# Designing a minibinder for a DUF6434 protein

The target is a DUF6434 domain-containing protein from Bacillaceae.

Target sequence: MRPALTKDIHVQTFKDYYWLKEELQLFCKQNGIRTSGSKLELTDRIETFLRTGEVKKPIRKRSGTKKAKTKDELSLDTVITENHRCSQHVRAFFKTFIPNFHFSTYIQNYFKENVGNTYHDVVQAWYEEGE

Starting binder: GANILAYLSKNGRSTLTVVVYDASEREARKILDYLEAYENGVRVSSRPRSRGIVLEGTFVEDEDETADFIVEDLRYYGSNKVIRVR

All structures here are predicted, and every verdict on binding is computed from their interfaces rather than measured.

## Helix 2 and the target surface around Gln88

What does p.Phe69Met do in the binder's second helix, where Phe69 rests against target Cys86, Ser87, Gln88, Arg91 and Phe103 and makes a backbone hydrogen bond to Arg91?

The mutant is predicted to bind better and becomes the incumbent. Methionine keeps all those contacts, suggesting that a flexible hydrophobic chain can serve here in place of a ring. Elsewhere, binder Val85 gains a backbone hydrogen bond with target Tyr17, while binder Glu39 loses its salt bridge to target Lys112.

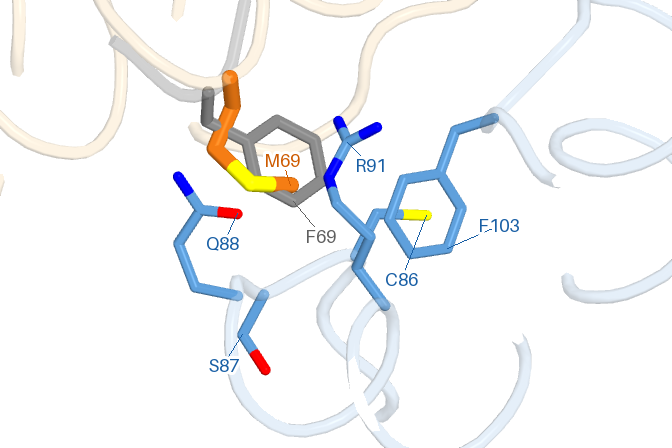
The p.Phe69Met change beside target Cys86, Ser87, Gln88, Arg91 and Phe103, with the old side chain gray, the new one orange and target residues blue. Dashes in these pictures mark polar contacts in a single prediction; the description keeps to bonds found in a majority of the models.

One turn away, binder Glu65 leans on target Gln88 and hydrogen-bonds to its backbone. How does p.Glu65Phe fare?

It scores below the incumbent. The binder repositions, with Phe65 only grazing target Arg85 and Cys86, and binder Leu8 parts from target Lys39. The ring probably finds too little surface to repay the lost polar contact.

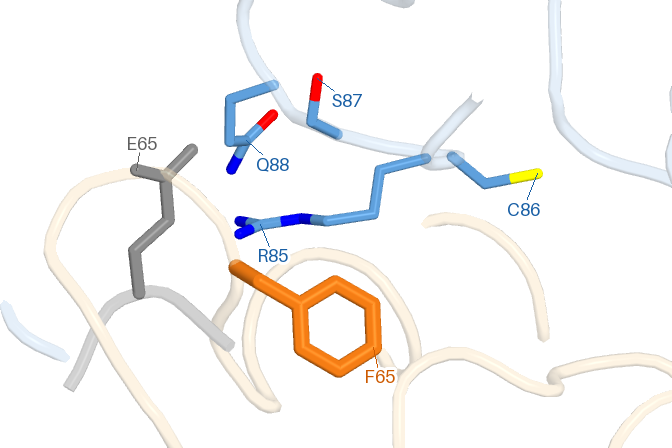
The p.Glu65Phe change with target Arg85, Cys86, Ser87 and Gln88.

## Helix 1, strand 1 and the far end of helix 2

In the first helix, binder Asp33 just brushes target Thr105. Does the extra reach of p.Asp33Glu matter?

Predicted binding is essentially unchanged, and the incumbent stays. Glutamate makes the same faint contact, so this position seems indifferent to which acid it holds.

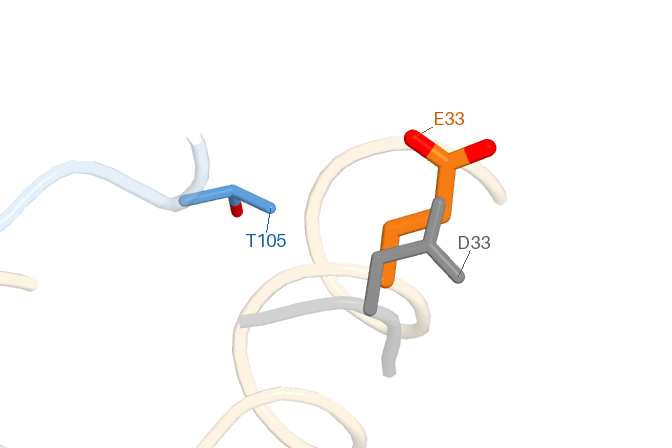
The p.Asp33Glu change near target Thr105.

Binder Ala6, on the first strand, lies just within reach of target Tyr18. What comes of the larger hydrophobic group in p.Ala6Ile?

The change is predicted to weaken binding greatly, leaving no reliable placement of the binder. Isoleucine might crowd the binder's own fold, but the contacts do not reveal the cause.

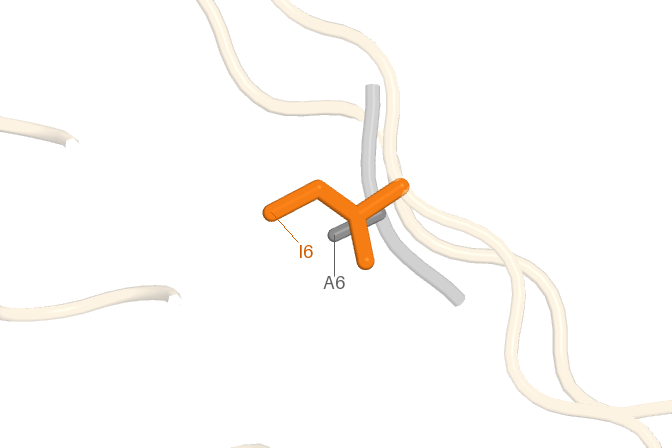
The p.Ala6Ile change, with no target residue near enough to draw.

Binder Arg75, in helix 2, sits close to another positive charge, target Arg2. What happens when p.Arg75Met makes it neutral?

The mutant scores level with the incumbent and is not kept. Methionine finds no lasting partner on the target, and a salt bridge from binder Glu61 to target Arg85 disappears. Any repulsion relieved may be minor, or offset by that loss.

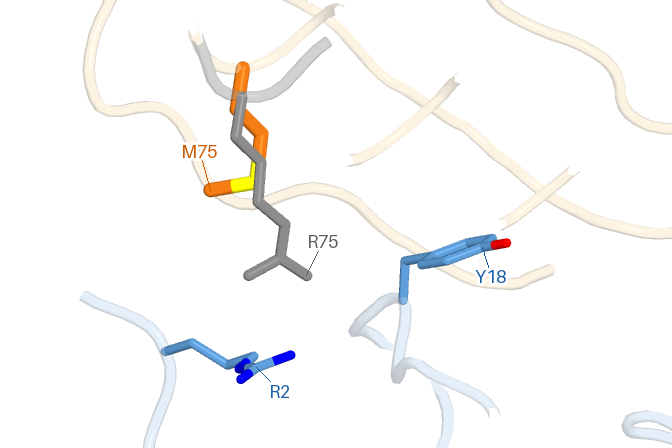
The p.Arg75Met change with target Arg2 and Tyr18.

## The contact face of helix 2 and its neighbors

Binder Val71 sits against target Tyr18. How does the interface take the one added carbon of p.Val71Ile?

The mutant is predicted to bind far worse, and its position on the target becomes uncertain. The fit beside the tyrosine may be too snug for even this small addition.

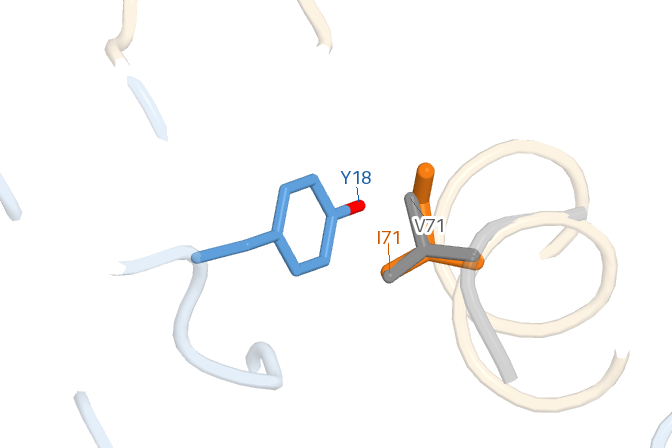
The p.Val71Ile change beside target Tyr18.

Binder Asp68 forms a salt bridge with target Lys39, hydrogen-bonds to Tyr18 and the backbone of Lys21, and lies against Leu20. What does the small, polar replacement p.Asp68Ser do?

Predicted binding falls steeply, and no dependable complex emerges. Serine has neither aspartate's charge nor its reach, so it probably cannot hold this network together.

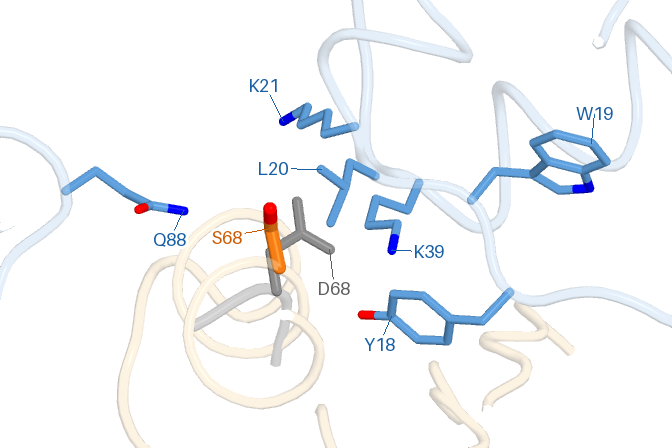
The p.Asp68Ser mutant laid onto the incumbent's pose, near target Tyr18, Leu20, Lys21 and Lys39.

Binder Met69 occupies the patch made by target Cys86, Ser87, Gln88, Arg91 and Phe103. How does another long chain, in p.Met69Arg, compare?

This change is predicted to weaken binding. The binder moves, Arg69 holds no consistent contact, and binder Tyr34, Ala37 and Tyr38 lose their links to target Thr105, Lys112 and Gln108, respectively. A positive charge is likely unwelcome in a partly hydrophobic site beside target Arg91.

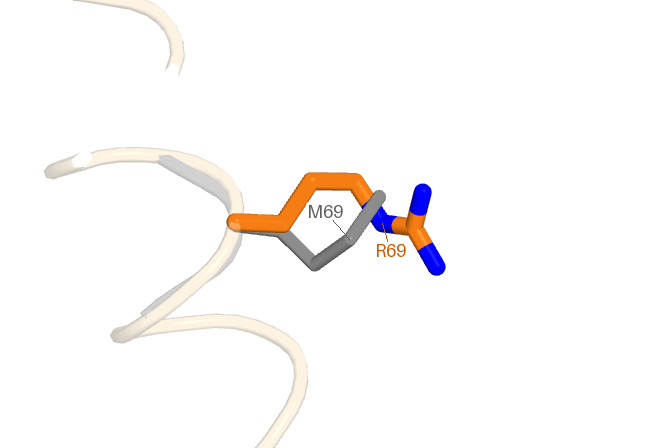
The p.Met69Arg change, with the old binder laid onto the new pose and no target residue close enough to show.

Binder Tyr34 touches target Gln108 and makes a backbone hydrogen bond to Thr105, while binder Glu65 engages target Gln88. What follows when p.Tyr34Phe + p.Glu65Gln removes a hydroxyl and a charge together?

The double mutant scores far below the incumbent and cannot be placed with confidence. Both changes roughly preserve shape, which hints that a lost polar feature matters, but neither can be singled out.

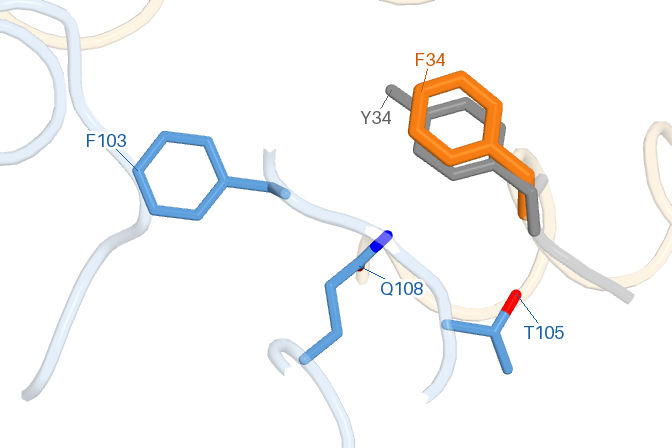
The p.Tyr34Phe change, with the mutant laid onto the incumbent's pose near target Phe103, Thr105 and Gln108.

Return to binder Asp68, among target Tyr18, Leu20, Lys21 and Lys39. What about p.Asp68Glu, which keeps the charge and adds length?

It is predicted to bind much worse, with no trustworthy arrangement of the two proteins. Charge alone appears insufficient: the carboxylate probably has to sit at aspartate's distance from the helix to meet its partners.

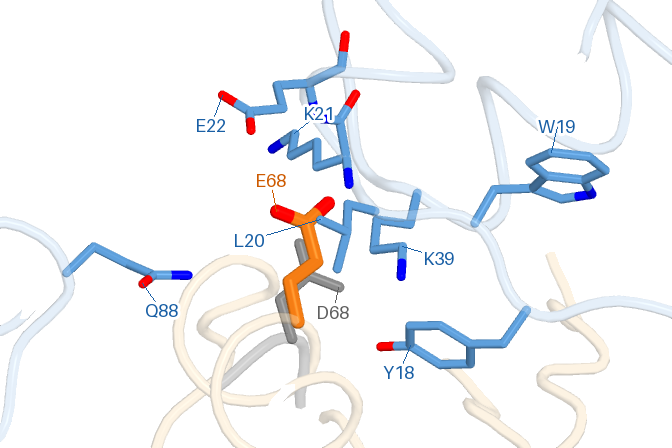
The p.Asp68Glu mutant laid onto the incumbent's pose, near target Tyr18, Leu20, Lys21 and Lys39.

## The C-terminal loop and the two helices

Binder Val82, in the C-terminal loop, has no regular contact with the target. What does an acid do here, in p.Val82Asp?

The change is predicted to strengthen binding, and this mutant takes over as incumbent, carrying Met69 and Asp82. The aspartate hydrogen-bonds to the backbone of target Arg2 and rests against Arg2 and Tyr17. Binder Arg84 gains a hydrogen bond to target Tyr17, and binder Val85 a backbone one with target Asp16. Anchoring the loop seems to outweigh the loosening of binder Glu65 from target Gln88 and the loss of binder Glu61's salt bridge.

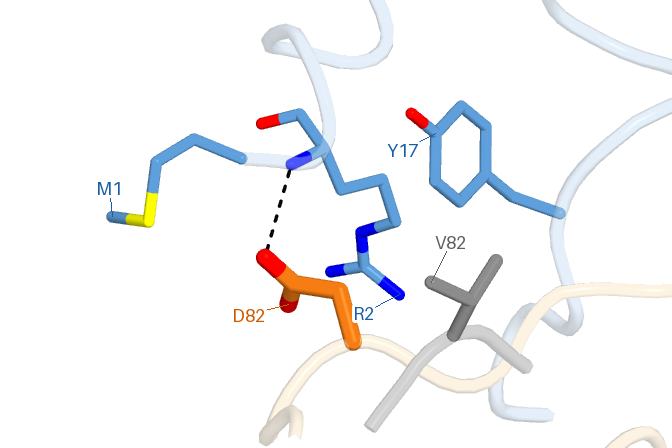
The p.Val82Asp change near target Met1, Arg2 and Tyr17, with the old binder laid onto the new pose.

Binder Glu65 now only skims target Ser87 and Gln88. How does p.Glu65Phe behave in this setting?

The mutant scores below the incumbent. Phe65 does settle against target Arg85 and Cys86, but the binder shifts, and its Asp64 loses the salt bridge to target Lys21. The ring may favor a placement that costs better contacts nearby.

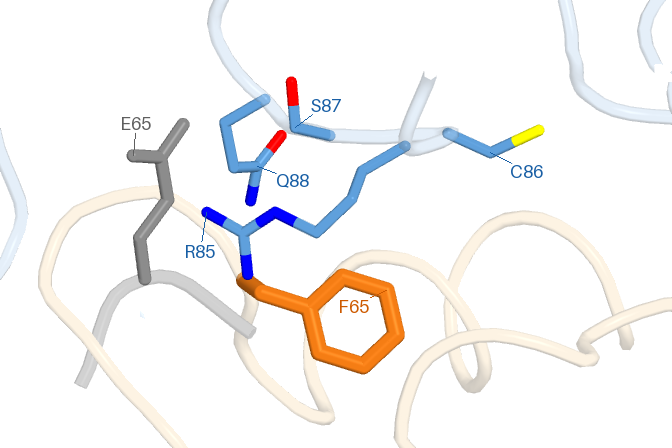
The p.Glu65Phe change with target Arg85, Cys86, Ser87 and Gln88.

Binder Asp68 still links target Tyr18, Lys21 and Lys39. What does the broad aromatic surface of p.Asp68Trp bring?

Binding is predicted to weaken sharply, and the model offers no convincing complex. Tryptophan removes the charge and adds considerable bulk. Taken with serine and glutamate, this suggests that the site needs both aspartate's size and its charge.

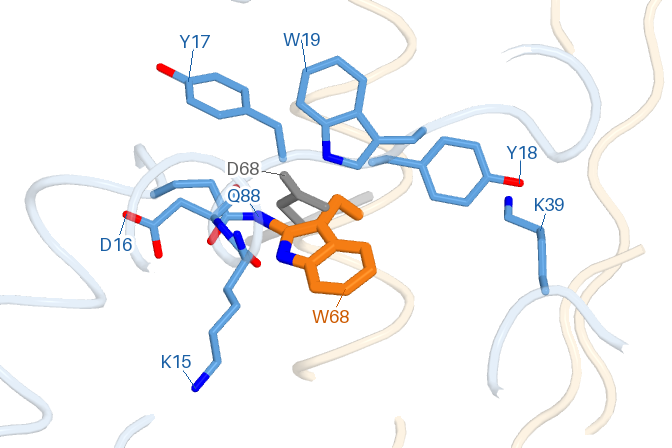
The p.Asp68Trp change with target Tyr17, Tyr18, Trp19 and Lys39.

Binder Tyr38, in the loop after helix 1, touches target Gln108, and binder Met69 meets target Ser87, Gln88, Arg91 and Phe103. How does p.Tyr38Met + p.Met69Ile turn out?

The pair is predicted to bind better, and both changes join Asp82 in the new incumbent. Met38 spans target Cys86 and Gln108, with a backbone hydrogen bond to the latter. Ile69 keeps methionine's contacts and adds Cys86, while binder Glu65 recovers its hydrogen bond to target Gln88. Closer hydrophobic packing around Cys86 is a plausible reason, though the credit cannot be divided between the changes.

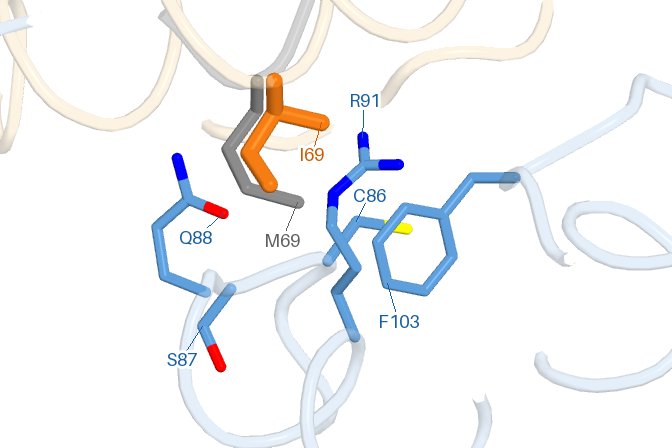
The p.Met69Ile change among target Cys86, Ser87, Gln88, Arg91 and Phe103.

Binder Thr66, in helix 2, has no persistent target partner, whereas binder Ile69 covers the patch from target Cys86 to Phe103. What is the effect of p.Thr66Asp + p.Ile69Met?

This mutant scores far below the incumbent. Yet Asp66 forms a salt bridge with target Arg85, Met69 meets the same residues as isoleucine, and binder Glu65 merely loses touch with target Ser87. These contacts do not explain so large a drop. Methionine has served here before, which casts suspicion on the aspartate, but neither change is tested alone in this background.

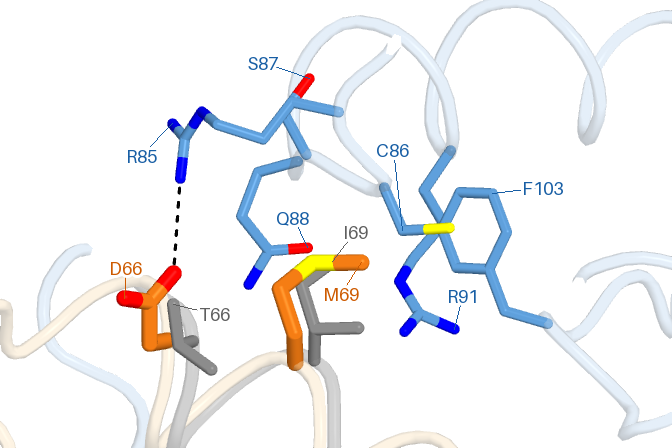
The p.Thr66Asp + p.Ile69Met changes near target Arg85, Cys86, Gln88, Arg91 and Phe103.

Binder Asp64 makes a salt bridge with target Lys21, hydrogen-bonds to the backbone of Lys39 and touches Ser38. How does a neutral amide perform, in p.Asp64Gln?

The mutant is predicted to bind far worse. Gln64 leaves both lysines and lies against target Tyr18, while binder Leu8 loses target Lys39 and binder Glu72 loses a hydrogen bond to target Gln88. The short acid probably helps hold the helix in register against this positive surface.

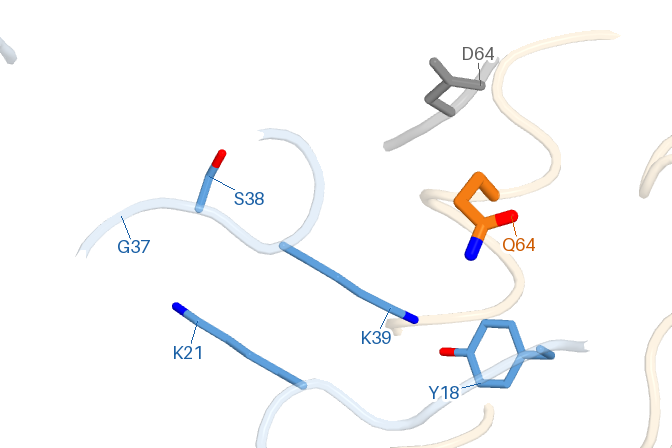
The p.Asp64Gln change with target Tyr18, Lys21, Ser38 and Lys39.

Binder Lys81, in the C-terminal loop, makes no sustained contact with the target. What does p.Lys81Ile do?

It is predicted to weaken binding greatly. Ile81 also stays clear of the target, yet binder Asp64 loses its salt bridge to target Lys21, and binder Leu8 trades target Lys39 for Tyr18. The effect is presumably indirect, perhaps through the loop's shape, and the contacts leave the mechanism open.

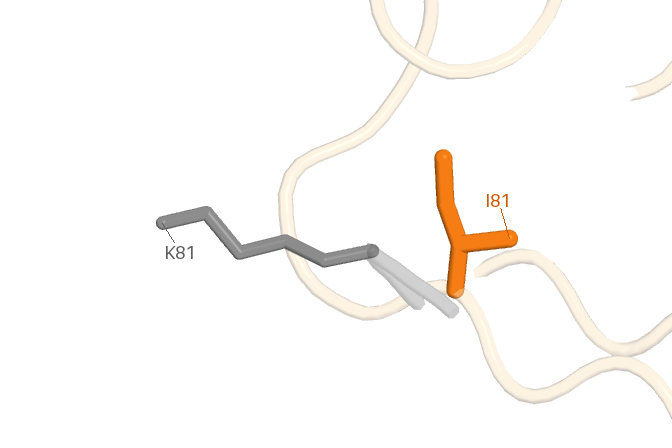
The p.Lys81Ile change, with no target residue close enough to draw.

## The whole interface

The best design carries p.Tyr38Met + p.Phe69Ile + p.Val82Asp. It is predicted to bind far better than the starting binder, with a confidently modelled interface.

Final binder: GANILAYLSKNGRSTLTVVVYDASEREARKILDYLEAMENGVRVSSRPRSRGIVLEGTFVEDEDETADIIVEDLRYYGSNKDIRVR

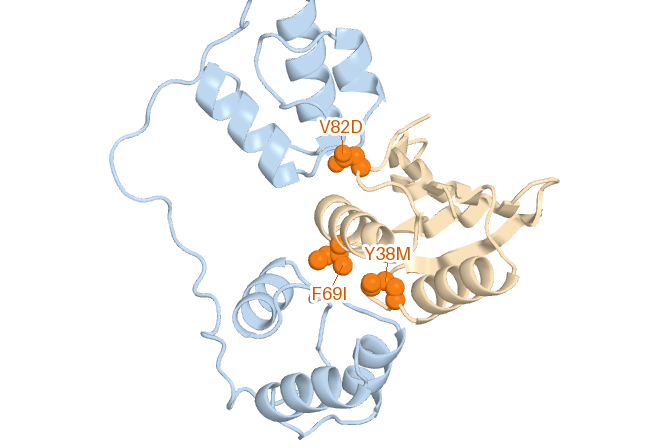
The final complex, with the target pale blue, the binder pale orange and side chains that differ from the start as orange spheres.

The predictions favor a second helix that presents two short acids, Asp64 and Asp68, to the target's Lys21 and Lys39. Beside them, binder position 69 suits a hydrophobic side chain against target Cys86, Arg91 and Phe103, with isoleucine in the best design. Binder Glu65 meets target Gln88, and binder Glu72 and Asp73 pair with target Arg91, although those last two acids are never varied.

On the flanks, the models favor Asp82 to secure the binder's C-terminal loop along target Arg2, Asp16 and Tyr17. Binder Met38, tested only together with Ile69, spans target Cys86 and Gln108.

The predictions argue against replacing binder Asp64 or Asp68, putting a positive charge at 69 or a phenylalanine at 65, and enlarging Ala6 or Val71. Binder positions 33 and 75 tolerate the changes tried, but Lys81 is best left alone, even though it has no regular partner on the target.